Nanobody design against a Clostridium flavodoxin domain-containing protein

Target sequence: MGGDLVKKLLLFISSYEGEKSNSYYIANYIEKKLLGKVECTKILLSDKVIDGIKDKVRKCDNVIFITSLRKDEFNRISKMFLEAIREENKNKEHNKEIKFSAILNGDVEVLSGVEKIEKLLENCMEICNKKYIVWQKGIGVLAKLNLWESGLENNALEYDQLEIELEMFCQDIVNEKRYHHNSFAIPKKGSGFFKFINNKIKQFT

Starting nanobody (VHH): QVQLQESGGGLVQPGGSLRLSCAASGTDYPLLYMGWYRQAPGKERELVASIFRNGYILYAESVEGRFTISRDNVKNTLYLQMNSLKPEDTAMYYCRDYSTFSWGQGTQVTVSS

Modelled complex:
Amino acid sequence: MGGDLVKKLLLFISSYEGEKSNSYYIANYIEKKLLGKVECTKILLSDKVIDGIKDKVRKCDNVIFITSLRKDEFNRISKMFLEAIREENKNKEHNKEIKFSAILNGDVEVLSGVEKIEKLLENCMEICNKKYIVWQKGIGVLAKLNLWESGLENNALEYDQLEIELEMFCQDIVNEKRYHHNSFAIPKKGSGFFKFINNKIKQFT
Amino acid sequence: QVQLQESGGGLVQPGGSLRLSCAASGTDYPLLYMGWYRQAPGKERELVASIFRNGYILYAESVEGRFTISRDNVKNTLYLQMNSLKPEDTAMYYCRDYSTFSWGQGTQVTVSS
């Protein structure tokens, strides 16, 4: 698999409860949409895996970092991953461009606001450069913790924007589009999730 | 490649009003995720208000009830109506496009007797 004929994509997942997380669900959704088009590998980040991150990144074409947020900051494993990327981006002997994207999903019940997700996305972009590990796209998601239990299809009335954004993102990967605008998946106006945010902030009608 | 240009700042007395505008150009997509920030001398830039595609709006606590964010998608323009202005509102005001992490150049608001 060392040829240029097949794109290699690494999905790095950081979450609090491993496979029982919206981040892992999002990774599975992306993997399914890219099946047969891109060689995808999912890597659930942990202390056991973190030391090998740079070697894996050097061998791929695309990195997608998917993390859960339960605070207005990255958790420890996410911070370690991002520092490893920052350090690798200083490598002067790189021989190809690696595309980097980030999907940050915030728990609506504990985050102070969606603008915090935007700031953390900017922090991810700032570790990238223009020559080696290059920023492609950020996706901010405001969702309940248990989306993985019921799936996007069962939450379509609340989360139709997330499915659209993920589909567009996958199409851009397949088509090798260089520029992606950041996007944000927030629940539909009038949904139960939207009303929860409005009541918490007291700003919506 | 988006360019953001703020206008509408100026000198105003306490209790007065100003309306800021942020015109966006150099893009063929709608401005779905926007915000206003401000920076007073010697302080960090802080969020004032945000507006997202589905009508989600957030205000900083210090301006809630006095400031109103809105946008005109036909004109590709973001607005900030500022009422009941206080000396503490004195700052350079910036608009931000979250889609591209882009900033405008800023417009100065000074609230002084």

The site combined a helical face, where target V114, L121 and M125 lay among glutamates, with a loop and strand running from H181 to I186. In the binder's CDR3, F101 nestled against target L121, M125 and W135, while R96 formed salt bridges with target E118 and E122. In CDR2, F52 covered target V114, F184 and I186, and R53 paired with target E165.

Residues are numbered sequentially along each chain, not by an antibody scheme. All structures and binding outcomes here were computed, and none was measured experimentally.

Round 1. S99G, in CDR3, increased predicted affinity and gave the first new working design. Glycine kept the hydrogen bonds that serine's backbone had made to target N182, so the side chain appeared dispensable. The contacts did not explain the gain, though glycine may have eased the loop's conformation.

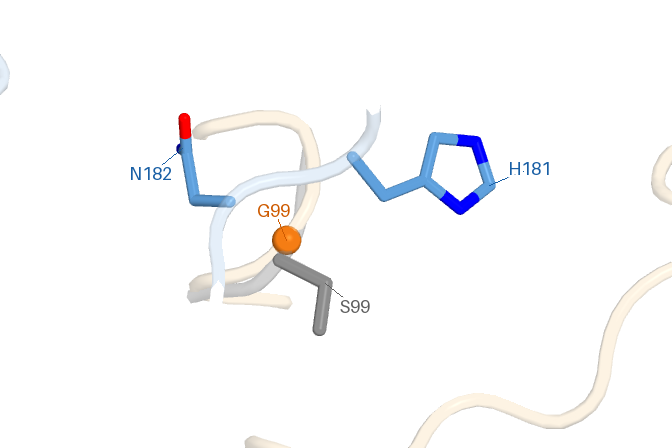
S99G beside target H181 and N182, with the old side chain in gray, the new in orange and target residues in blue. The close-ups each come from a single predicted structure, whose polar contacts are dashed; some don't hold up in repeat predictions, and the text doesn't count them.

Round 2. R53L+G99L underperformed badly in silico and was dropped. The variant could not be placed reliably on the target. Leucine could not replace the salt bridge from binder R53 to target E165, and at position 99 it may have crowded target N182, but neither mutation was tested alone.

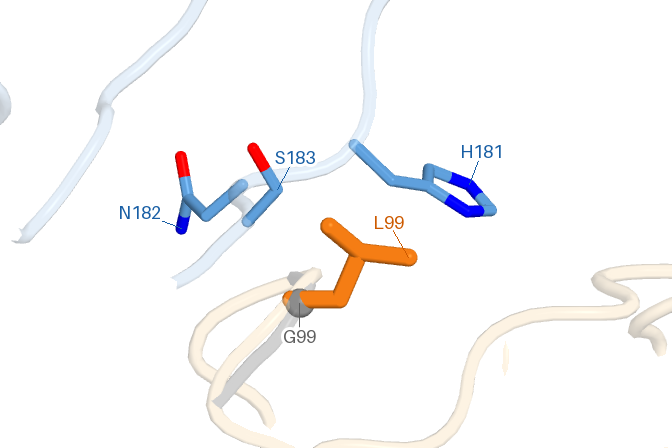
G99L overlaid on the earlier pose, near target H181, N182 and S183.

Round 3. Y56V, in CDR2, outperformed the working design in silico and was kept. Tyrosine had rested on target I186, whereas valine touched both I186 and K188. The pose shifted: framework Y37 gained a hydrogen bond to target E118, and framework L47 met target L111 and formed a backbone hydrogen bond to E115. Binder T100 and F101 lost contact with target H181 and E118, respectively. The smaller side chain perhaps let the framework settle closer.

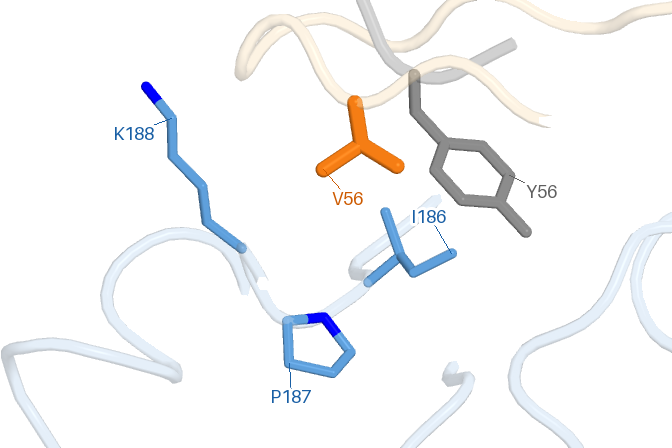
Y56V with target I186, P187 and K188.

Round 4. With Y29K+F52V, predicted affinity fell sharply, and the pair was discarded. No dependable pose emerged. Binder Y29, in CDR1, had leaned on target H181, while binder F52 had spanned the hydrophobic patch of V114, F184 and I186. Valine was plausibly too small for that patch, although the lysine may also have contributed.

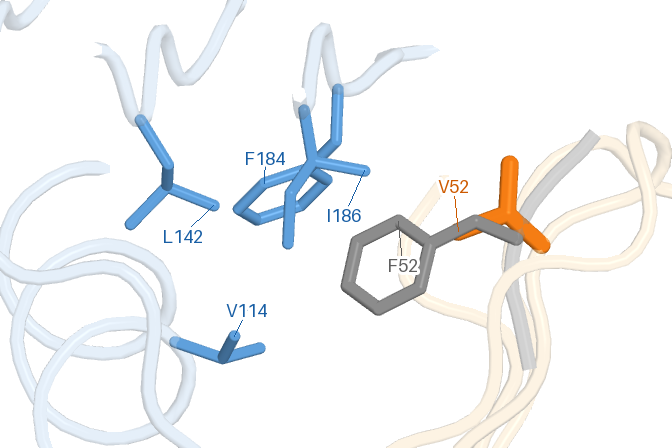
F52V superimposed on the earlier pose, with target V114, L142, F184 and I186.

Round 5. I57K+Y98F raised predicted affinity, and both mutations were carried forward. Position 57, in CDR2, made no lasting target contact before or after. In CDR3, phenylalanine preserved tyrosine's packing on target E118 and F184 and its backbone hydrogen bond to N182, so the hydroxyl seemed unnecessary. Binder Y29 also gained a hydrogen bond to target H181. Which mutation helped remained unresolved.

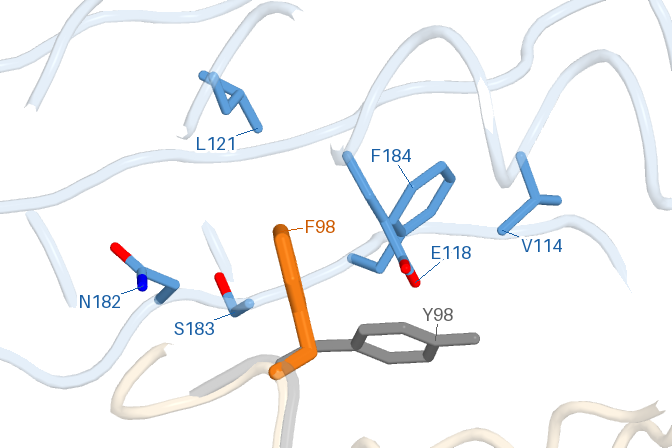
Y98F among target V114, E118, L121 and N182 to F184.

Round 6. Y29T+F52W caused a large decrease in predicted affinity and was set aside. Its placement on the target was uncertain. Tryptophan may have been too bulky for the space binder F52 filled between target V114, F184 and I186. That effect could not be separated from the loss of binder Y29 beside target H181.

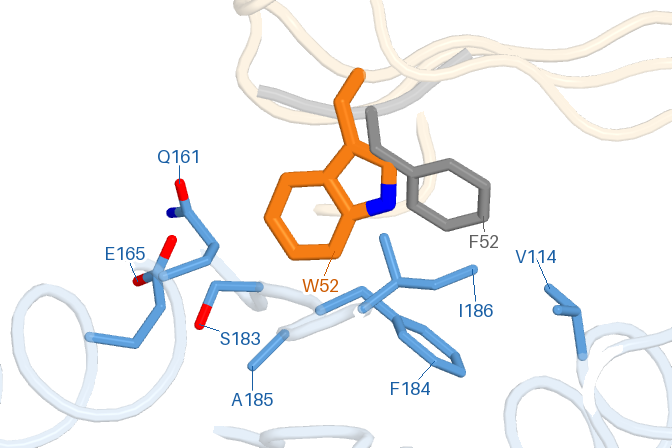
F52W laid onto the earlier pose, near target V114, F184 and I186.

Round 7. F98E+F101R greatly underperformed the working design in silico and was not kept. No convincing complex was modelled. Both mutations replaced CDR3 rings with charges. Glutamate at 98 risked repulsion from target E118, and arginine at 101, despite nearby target E122, probably suited the nonpolar L121, M125 and W135 poorly.

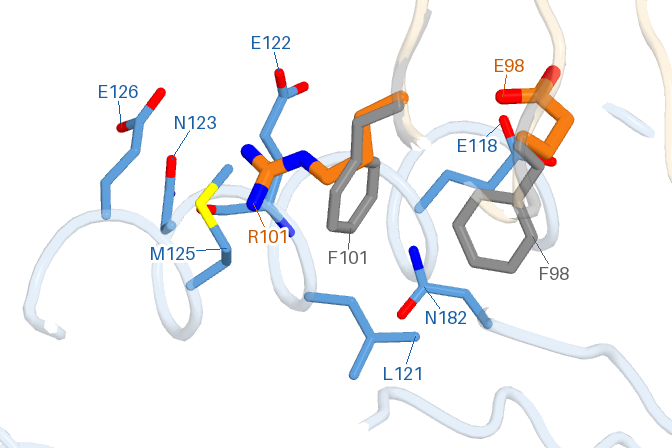
F98E+F101R overlaid on the earlier pose, with target E118, L121, E122, M125 and N182.

Round 8. Predicted affinity dropped steeply with Y59G, in CDR2, so tyrosine stayed. It had only grazed target L111. With glycine the pose moved, and binder G59 and K57 paired through their backbones with target K202 and F204. Binder L47 and L58 lost target L111, and binder Y33 lost a hydrogen bond to target E165. The tyrosine may have supported the shape of CDR2, a role the new bonds apparently did not replace.

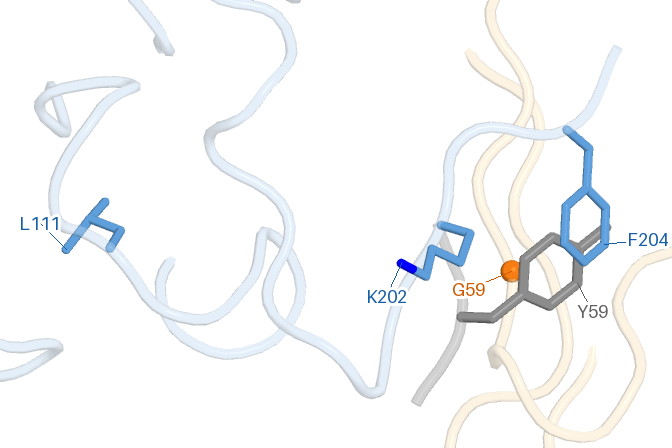
Y59G with target L111, K202 and F204.

Round 9. Y29S+G99S underperformed by a wide margin in silico, leaving the working design unchanged. The variant had no reliable pose. It removed the tyrosine that had packed against and hydrogen-bonded to target H181, and reversed round 1. Because S99 had been compatible with the starting pose, Y29S or the combination seemed the likelier cause.

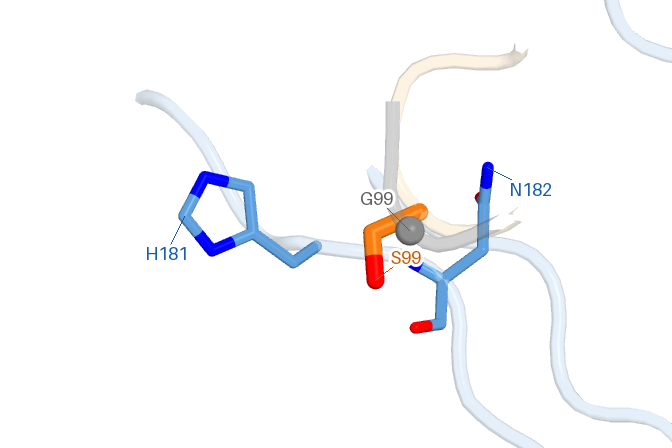
G99S superimposed on the earlier pose, beside target H181 and N182.

Round 10. L58F+Y59S lowered predicted affinity severely and was rejected. Its binding geometry was unresolved. Binder L58 had fitted against target V110, L111 and I186, where a rigid ring might have clashed. Losing Y59 was also a plausible cause, given round 8.

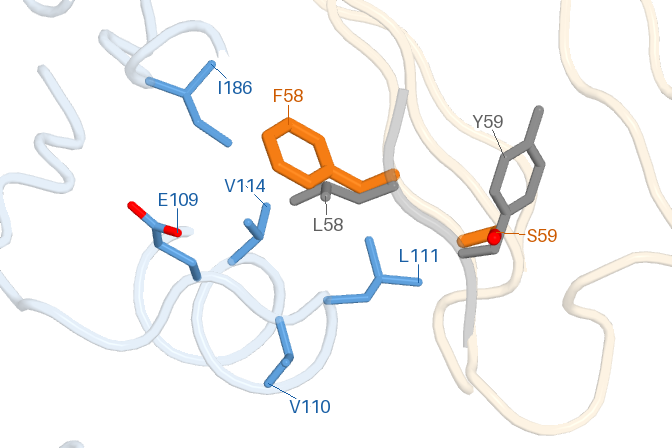
L58F+Y59S laid onto the earlier pose, near target V110, L111, V114 and I186.

Round 11. Y29R+Y33D, both in CDR1, outperformed the working design in silico and was adopted. Arginine still lay against target H181, without tyrosine's hydrogen bond. Binder Y33 had packed on target S183 and F184 and bonded to E165; aspartate instead hydrogen-bonded to the F184 backbone, presumably accepting from its amide NH. Binder R53 gained contact with target S183, while binder L58 lost target I186. The backbone bond was a plausible source of the gain, but the mutations came together.

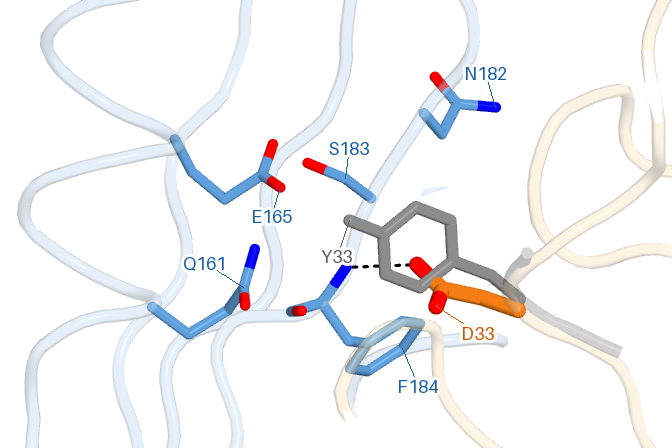
Y33D with target Q161, E165, N182, S183 and F184.

Round 12. R29I left predicted affinity essentially unchanged, and R29 was retained. Isoleucine did not maintain the contact with target H181, and binder F98 lost its backbone hydrogen bond to target N182. Neither interaction seemed essential in this background, which argued against blaming position 29 alone for earlier losses.

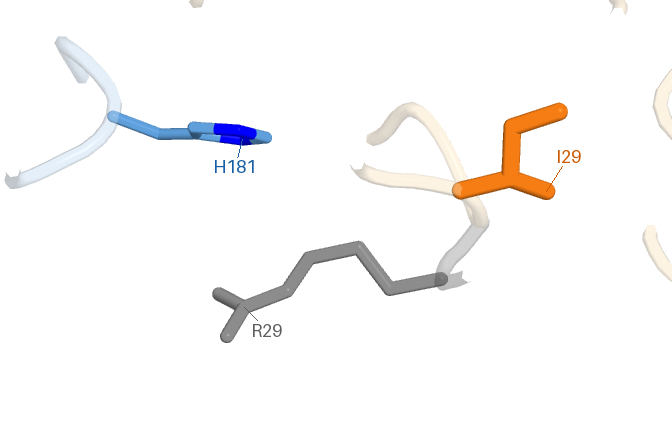
R29I beside target H181.

Round 13. D33T brought a large fall in predicted affinity and was discarded. Threonine touched target F184 but lacked aspartate's hydrogen bond to its backbone. The pose shifted, and binder R53 came away from target S183. This single mutation suggested that the bond helped position the nanobody, and that a short, branched side chain could not compensate by packing.

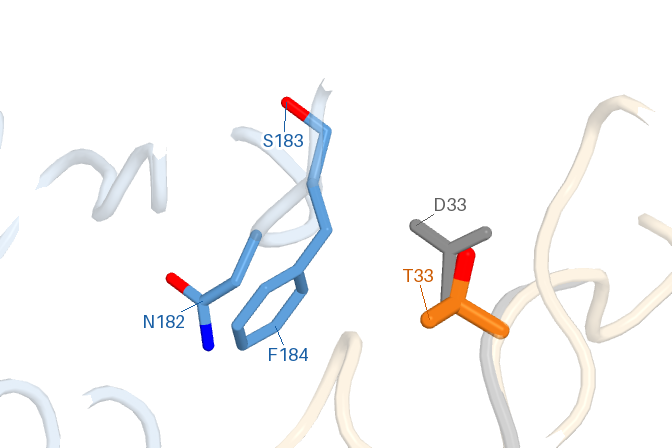
D33T facing target N182, S183 and F184.

Round 14. The double reversion V56Y+F98Y underperformed in silico, so V56 and F98 remained. Binder Y56 kept target I186 and added K189. Binder Y98 still covered target V114, E118 and F184 but lost the backbone bond to N182, and framework Y37 lost its packing on target E115. The result agreed with rounds 3 and 5 without showing which tyrosine cost more.

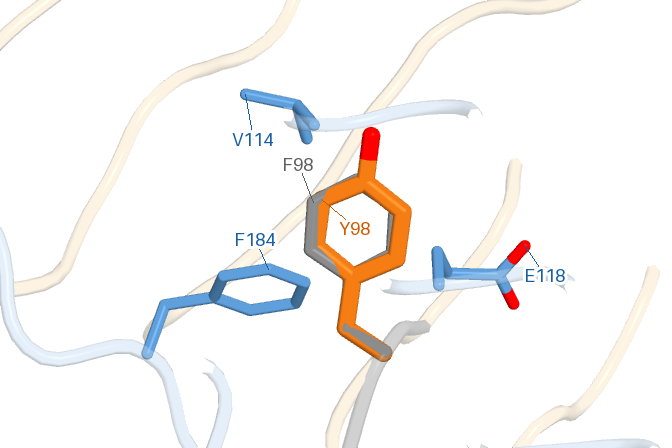
F98Y against target V114, E118 and F184.

Round 15. Predicted affinity decreased with D33N+N54G, and neither mutation was kept. Binder D33 and N54 had hydrogen-bonded to the backbones of target F184 and I186. Afterwards, N33 only brushed target N182 to F184, G54 scarcely reached target Q161, and binder R53 lost target S183. A looser hold on this stretch of backbone was the likely cause, with each mutation's share unknown.

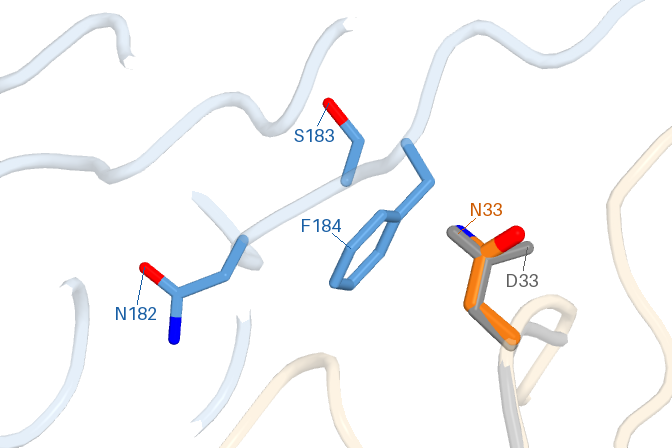
D33N near target N182, S183 and F184.

The best design was that of round 11, carrying Y29R+Y33D+Y56V+I57K+Y98F+S99G. It far outperformed the starting nanobody in silico, and its interface was modelled with confidence.

Final sequence: QVQLQESGGGLVQPGGSLRLSCAASGTDRPLLDMGWYRQAPGKERELVASIFRNGVKLYAESVEGRFTISRDNVKNTLYLQMNSLKPEDTAMYYCRDFGTFSWGQGTQVTVSS

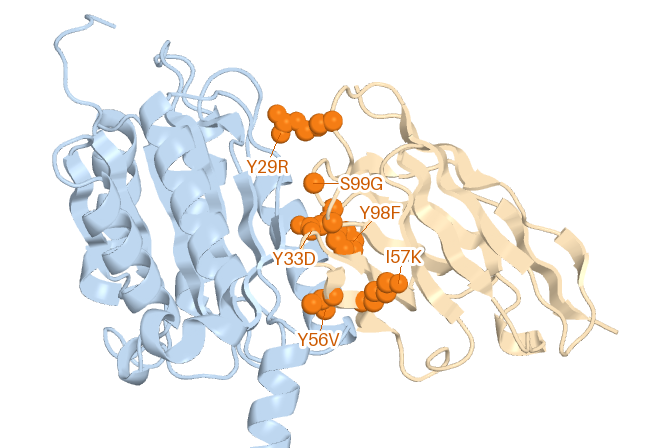
The whole final complex, with the target pale blue, the binder pale orange and side chains that differ from the start as orange spheres.

Against this target, the predictions favored a binder that covered two hydrophobic patches, paired with the glutamates and hydrogen-bonded to the backbone from N182 to I186. Phenylalanines supplied the main cover: binder F52 and F98 on target V114 and F184, and binder F101 on target L121, M125 and W135. Smaller nonpolar side chains completed it, with binder V56 on target I186 and binder L47 and L58 on target L111.

The favored polar partners were binder R53 for target E165, R96 for target E118 and E122, and Y37 for target E118. Binder D33, N54 and G99 held the target backbone, with the clearest support for aspartate at 33 and glycine at 99. Binder Y59 was worth keeping despite little direct contact, whereas position 29 accepted arginine or isoleucine.

The predictions disfavored threonine at 33, glycine at 59 and tyrosine at 56. On the weaker evidence of paired mutations, they also argued against resizing F52, placing charges at 98 and 101, putting leucines at 53 and 99, and giving up the hydrogen bonds of D33 and N54.